Designing a minibinder against single-stranded DNA-binding protein

The binder covers a surface of beta strands and adjoining loops on single-stranded DNA-binding protein from Alphaproteobacteria. Here exposed aromatic rings and valines lie among charged and polar side chains. The 65-residue binder meets them with its first and third helices.

Target sequence: MTNIVILNGNLGADPEVRNTGNGNRVANFSLATSRPRYADGSIVRDENGRAEQDTEWHRVVAFNGQAKSAEKCVKGMKVLVIGRNKTQKWTDKEGVTRYTTEVIAEKIEFQAWPKRVNDAGGANDPDDEIPF

Starting binder: GEAERRFEALKSRLEDAFIDGDAAEMRRLLRENGLTMDLPEPEPENYYVFMDMLPFLRDEFLALQ

A model of the two together, with the target as the first chain:
């Protein structure tokens, strides 16, 4: 039997990273994937004729070696995640049934970095480079 | 306040124990603080279940102060 999740999308925020005194590391982040939104079997388009997007958010956790890769990621970065899916049912102490879904990363590949506009009063903006 | 700071210290130790796979330490930390919540085994597949339970554990902890 097979459980493989393949995600290519953008980080919603910088990863949260934790290291223990015993050398173990975890990183967690949200990853957005999108597809065209459909209604009545057709793509929904905005006023400019562009396809509206249906976005799914994934909760990704990475341990140790994969956490080191995730730590290098930043908000908006595009990554490929290969891992496995787990949904777990649990009951809180008030008796309410809850469901938690996660993707456990087994491989993270960097795809694209976000273009940064440096509005913090920085001296140099790399996007102002002369192409010659 | 003081009670919230004590919980944050406990939470930090529980997080470390989970990441280290140390179920015995997790149980010890709960027992030491009179907490009865049944936390998941410290395996990767349970990471987000563990994290989702922490606000409920906080509520239990603060109620005992």
């Amino acid at each position: 039997m097979t459980n493989i999740v393949i995600l290519n999308g953008n980080l919603g925020a910088d990863p949260e990273v934790r290291n223990t005194g015993n050398g173990n590391r975890v990183a967690n982040f949200s990853l957005a994937t999108s597809r065209p939104r459909y209604a009545d079997g057709s793509i929904v388009r905005d006023e400019n004729g562009r396809a509206e997007q249906d976005t799914e958010w994934h909760r990704v956790v990475a341990f140790n070696g994969q956490a080191k890769s995730a730590e290098k990621c930043v908000k908006g970065m595009k990554v490929l995640v290969i891992g496995r899916n787990k949904t777990q049912k649990w009951t809180d102490k008030e008796g309410v049934t809850r469901y938690t879904t996660e993707v456990i990363a087994e491989k993270i590949e960097f795809q694209a970095w976000p273009k940064r506009v440096n509005d913090a009063g920085g001296a140099n903006d790399p996007d102002d480079e002369i192409p010659f | 306040g003081e009670a919230e700071r004590r919980f944050e210290a406990l939470k930090s130790r529980l997080e470390d124990a989970f990441i280290d796979g140390d179920a015995a330490e997790m149980r010890r930390l709960l027992r030491e603080n009179g907490l009865t919540m049944d936390l998941p085994e410290p395996e990767p597949e349970n990471y987000y279940v563990f994290m989702d339970m922490l606000p409920f554990l906080r509520d239990e902890f603060l109620a005992l102060q």

All structures and binding outcomes here are computational estimates, and none has been measured. Each mutant changes the best binder so far, called the template, and is compared with it.

1. Glycine in place of Ser12 may leave the binder about as potent as the template, by prediction. This first-helix position loses its side-chain hydrogen bond to target Arg18 but keeps the backbone one, suggesting that the hydroxyl adds little. Serine stays.

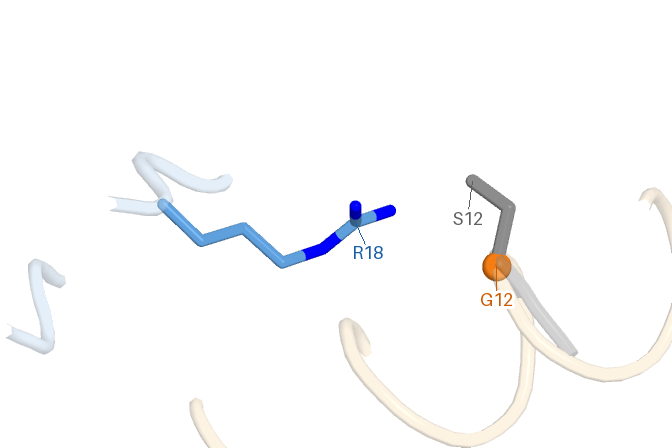
Glycine in place of Ser12 beside target Arg18, with the old side chain gray, the new residue orange and target residues blue. Only one of the repeated predictions is pictured each time, with dashes for its possible hydrogen bonds; a bond that most other predictions lack is treated as absent in the text.

2. With tryptophan in place of Phe56, the better predicted binder of the two is the mutant. This third-helix position still lies against target Trp90 and Asp92, and trades target Arg98 for Lys93. The broader ring may cover this edge of the site better. The mutant becomes the template.

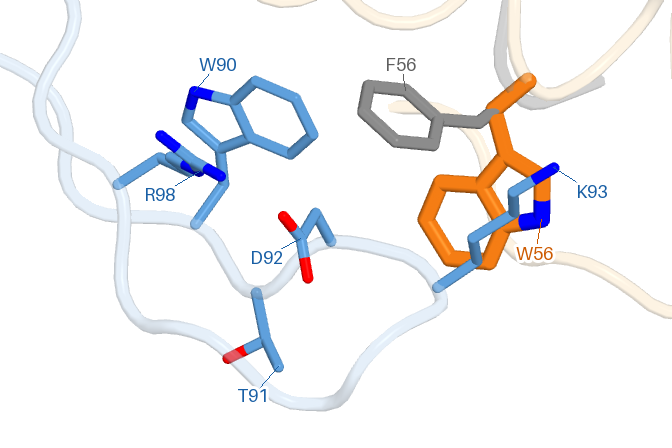
Tryptophan in place of Phe56, with target Trp90, Asp92, Lys93 and Arg98.

3. Methionine in place of Glu15 and aspartate in place of Trp56 give tighter predicted binding. In the first helix, Met15 rests on target Arg18 without the former salt bridge. Binder Asp56 leaves target Trp90 and Asp92 but hydrogen-bonds to the backbone of target Lys93, whose positive charge may also suit it. Binder Glu45 and Tyr47 gain backbone hydrogen bonds too. Neither change can be credited alone, and both carry forward.

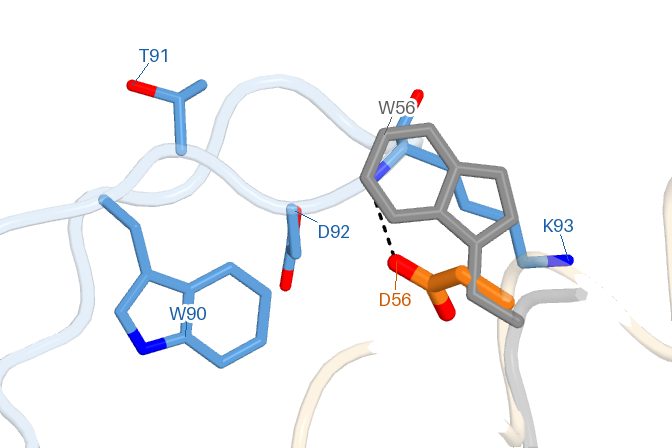
Aspartate in place of Trp56, with target Trp90, Asp92 and Lys93.

4. With glutamate in place of Asp20, the modelled interface is plausibly less stable. The longer first-helix side chain keeps the hydrogen bonds to target Thr20, Asn22 and Asn24, and adds packing against the last. These contacts do not explain the decline. Aspartate stays.

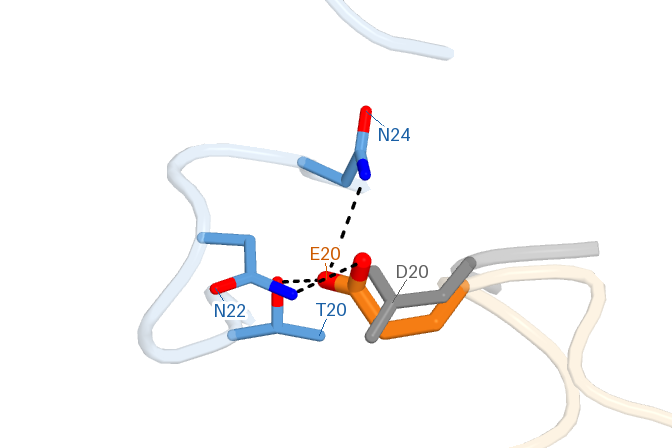
Glutamate in place of Asp20, with target Thr20, Asn22 and Asn24.

5. Phenylalanine in place of Ile19 is predicted to make the binder far less potent. From the first helix, isoleucine nestles among target Arg18, Thr20, Asn24 and Val26, whereas the mutant cannot be placed reliably. A rigid ring may be too bulky for that niche. The template stands.

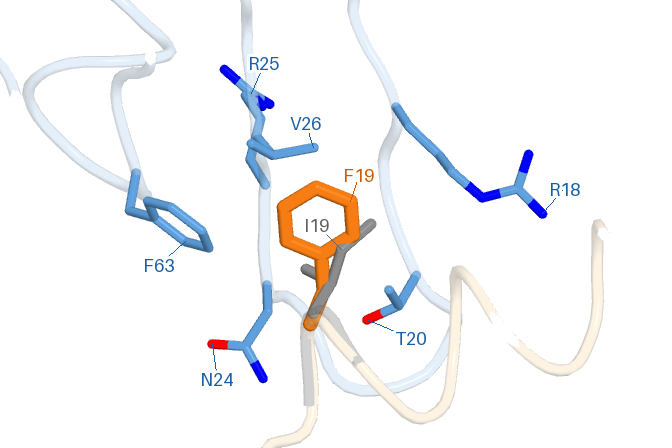
Phenylalanine in place of Ile19, laid onto the template's pose, with target Arg18, Thr20, Asn24 and Val26.

6. Between the template and a mutant with isoleucine in place of Pro44 and phenylalanine in place of Tyr48, neither is the better predicted binder. In the third helix, Ile44 reaches beyond target Phe63 to Val61 and Ile104. Binder Phe48 keeps the ring's packing but, lacking a hydroxyl, loses the hydrogen bond to the backbone of target Val60. The effects may be small or may cancel, and neither change is kept.

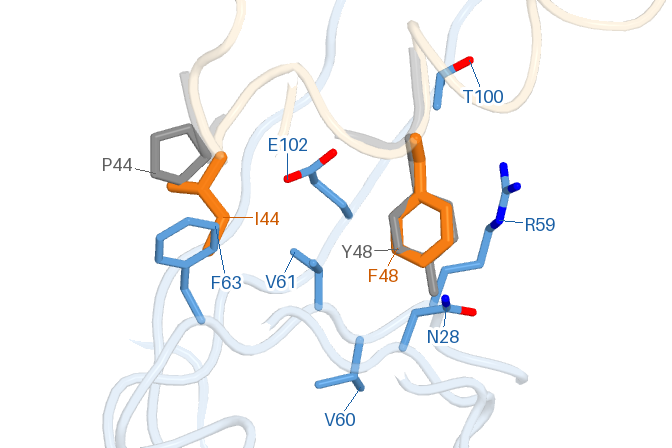
Phenylalanine in place of Tyr48 and isoleucine in place of Pro44, with target Val60, Val61 and Phe63.

7. Tryptophan in place of Ser12, glutamate in place of Ile19 and tyrosine in place of Asp56 give far looser expected binding. No dependable arrangement emerges to show new contacts. Putting a charge where isoleucine meets target Val26 could be costly, but so could the added rings near target Arg18 and Lys93. All are discarded.

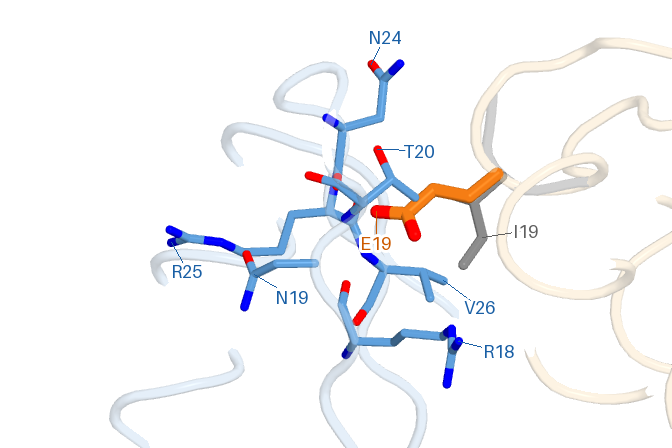
Glutamate in place of Ile19, laid onto the template's pose, with target Arg18, Thr20 and Val26.

8. With leucine in place of Asp16 and threonine in place of Ile19, the computed interface is far less stable. Binder Leu16 cannot form aspartate's salt bridge to target Arg18, and the smaller Thr19 touches only that arginine. The binder shifts, and its Ser12 and Met15 lose the arginine as well. Either change could unseat the first helix, and neither is kept.

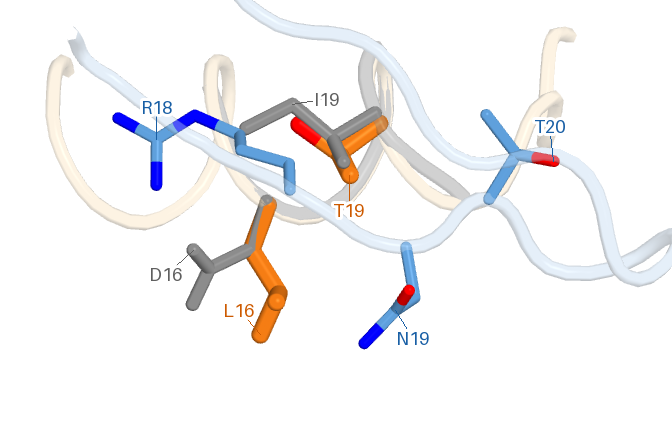
Threonine in place of Ile19 and leucine in place of Asp16, with the old binder laid onto the new pose beside target Arg18, Asn19 and Thr20.

9. Threonine in place of Tyr47 and isoleucine in place of Asp56 are expected to render the binder much less potent. In the third helix, Tyr47 spans target Val26, Val61 and Phe63 and hydrogen-bonds to target Asn28. The mutant's position is uncertain. Threonine is probably too short to cover this patch, though the isoleucine may share the blame. The template remains.

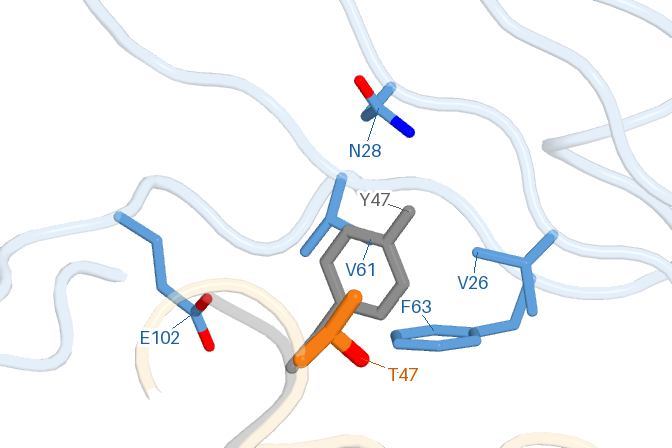
Threonine in place of Tyr47, with target Val26, Asn28, Val61 and Phe63.

10. With methionine in place of Tyr48, neither mutant nor template leads in predicted binding. Methionine still lies against target Asn28, Arg59 and Glu102 but gives up target Val60 and Val61, while binder Tyr47 loses its hydrogen bonds. A flexible nonpolar chain apparently fills enough of the space. Tyrosine stays.

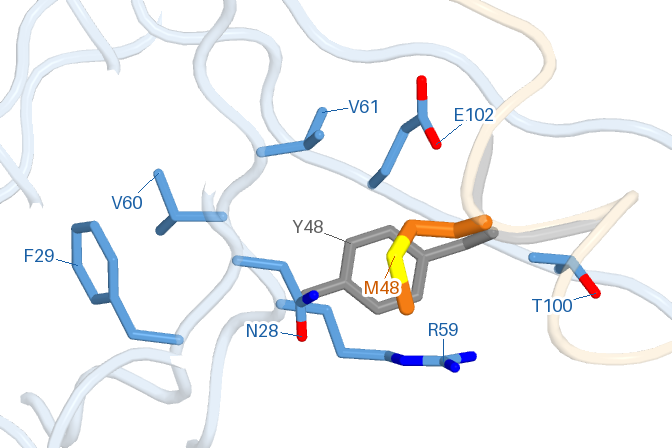
Methionine in place of Tyr48, with target Asn28, Arg59, Val60 and Glu102.

11. Serine in place of Asp52 and glutamine in place of Asp56 give much looser modelled binding. In the third helix, Ser52 still touches target Trp90 but loses the salt bridge to target Arg59 and the hydrogen bond to target Thr100. Binder Gln56 leaves target Lys93 for Asp92. Removing acids beside basic residues plausibly explains the joint loss, and both aspartates stay.

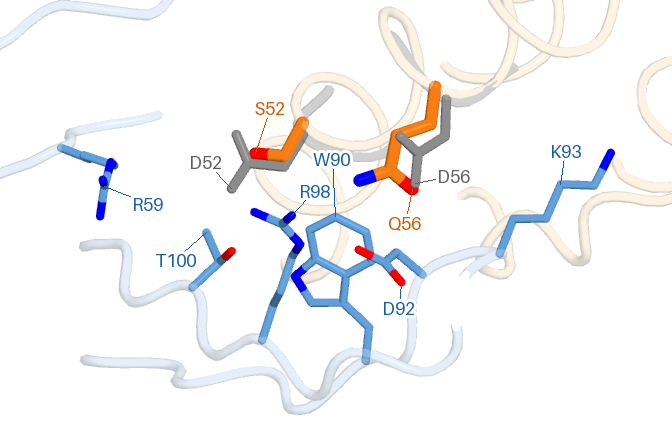
Glutamine in place of Asp56 and serine in place of Asp52, with target Arg59, Trp90, Asp92 and Lys93.

12. With leucine in place of Ile19, asparagine in place of Glu45 and glutamate in place of Tyr47, the predicted interface is far less stable. The mutant has no trustworthy placement. It alters the shape facing target Val26, removes the third-helix acid paired with target Arg84 and swaps a well-packed ring for a charge. Any of these could matter, and none is adopted.

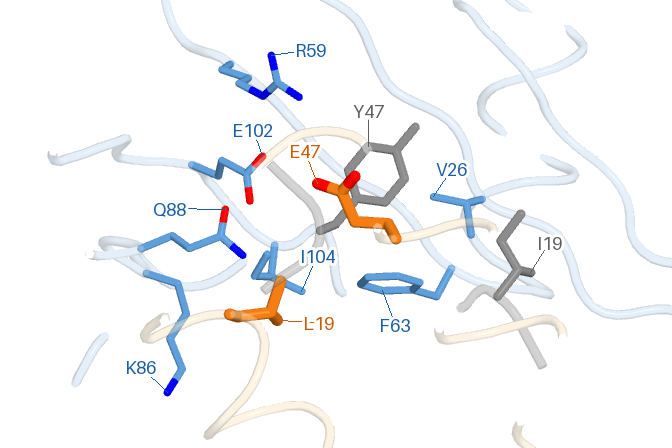
Glutamate in place of Tyr47 and leucine in place of Ile19, with target Val26, Phe63 and Glu102.

13. Glutamine in place of both Asp16 and Glu45 is computed to leave the binder far less potent. The neutral amides forfeit the salt bridges to target Arg18 and Arg84, although binder Gln45 keeps its backbone hydrogen bond to target Gln88. The binder shifts, suggesting that one or both charge pairs help position it. The template is retained.

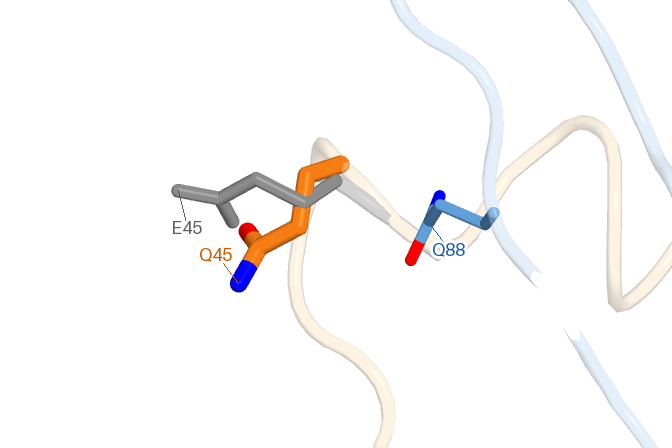
Glutamine in place of Glu45, with the old binder laid onto the new pose beside target Gln88.

14. Against a mutant with valine in place of Ser12, lysine in place of Asp16 and arginine in place of Glu45, the template is by far the better predicted binder, and stays. The mutant's contacts cannot be read with confidence. Positive charges replace the partners of target Arg18 and Arg84, so repulsion is a reasonable inference, though the valine may also contribute.

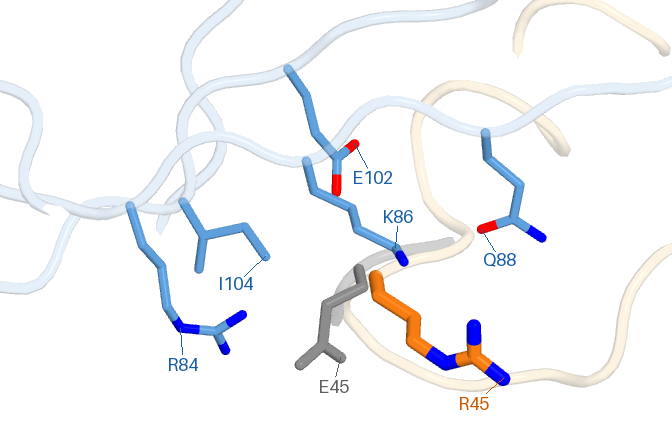
Arginine in place of Glu45, with target Arg84, Lys86 and Gln88.

15. Glutamine in place of both Asp38 and Pro44, with leucine in place of Val49, gives tighter expected binding. Binder position 38, in a loop, makes no lasting target contact before or after, and position 44 stays against target Phe63. In the third helix, Leu49 keeps target Gln88 and Trp90 but loses Thr100, while binder Tyr48 gains a hydrogen bond to target Asn28. Leucine may fit the tryptophan better, but the contacts single out no cause. All three changes enter the template.

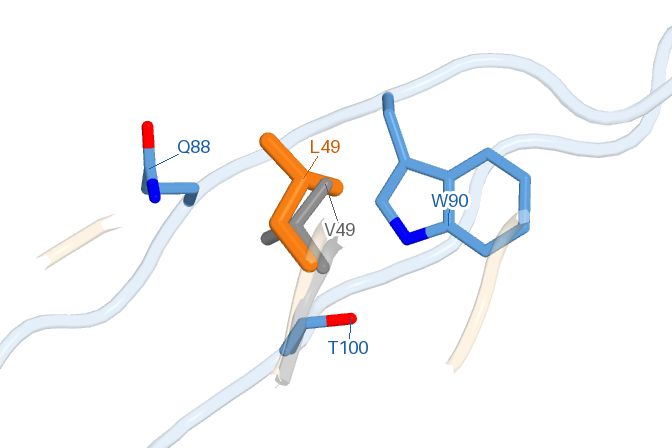
Leucine in place of Val49, with target Gln88, Trp90 and Thr100.

16. With threonine in place of Ser12 and glutamine in place of Leu49, the modelled interface is much less stable. Binder Thr12 keeps only the backbone hydrogen bond to target Arg18, as glycine does without penalty. Binder Gln49 still meets target Gln88 and Trp90, while binder Tyr48 loses its bond to target Asn28. A polar amide may suit the tryptophan poorly, though threonine's branching could also hurt. Neither change is kept.

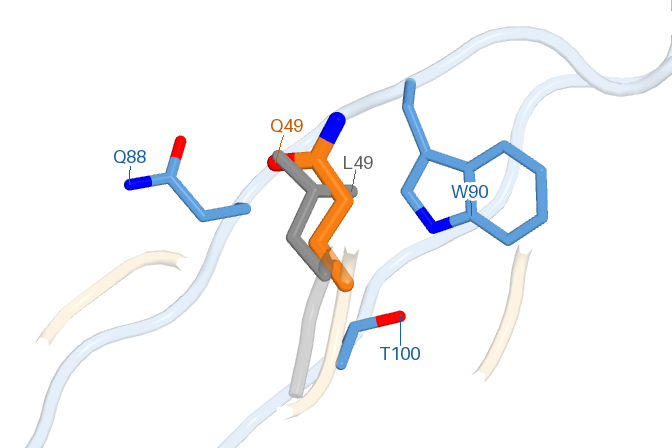
Glutamine in place of Leu49, with target Gln88, Trp90 and Thr100.

The best design overall is mutant 15, predicted to bind far better than the start, with a confidently modelled interface. It differs from the start by Met15, Gln38, Gln44, Leu49 and Asp56.

Final binder: GEAERRFEALKSRLMDAFIDGDAAEMRRLLRENGLTMQLPEPEQENYYLFMDMLPDLRDEFLALQ

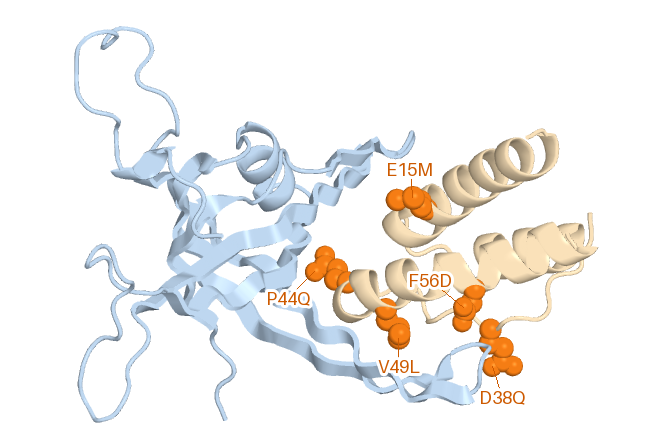
The whole final complex, with the target pale blue, the binder pale orange and side chains that differ from the start as orange spheres.

On the binder's first helix, the predictions favor an acid at 16 facing target Arg18, isoleucine at 19 against target Val26, and aspartate over glutamate at 20. The hydroxyl at 12 appears dispensable.

On the third helix, they favor tyrosine at 47 across the target's valines and Phe63, with acids at 45 and 52 facing target Arg84 and Arg59. Nonpolar leucine at 49 appears to suit target Trp90, and aspartate at 56 to suit target Lys93. Position 48 accepts methionine as well as tyrosine. Many of these preferences come from combined changes and remain inferences.

The predictions argue against neutralizing or reversing the acids at 16, 45 and 52, putting an aromatic or polar residue at 19, replacing the ring at 47 with a small or charged side chain, and making position 49 polar.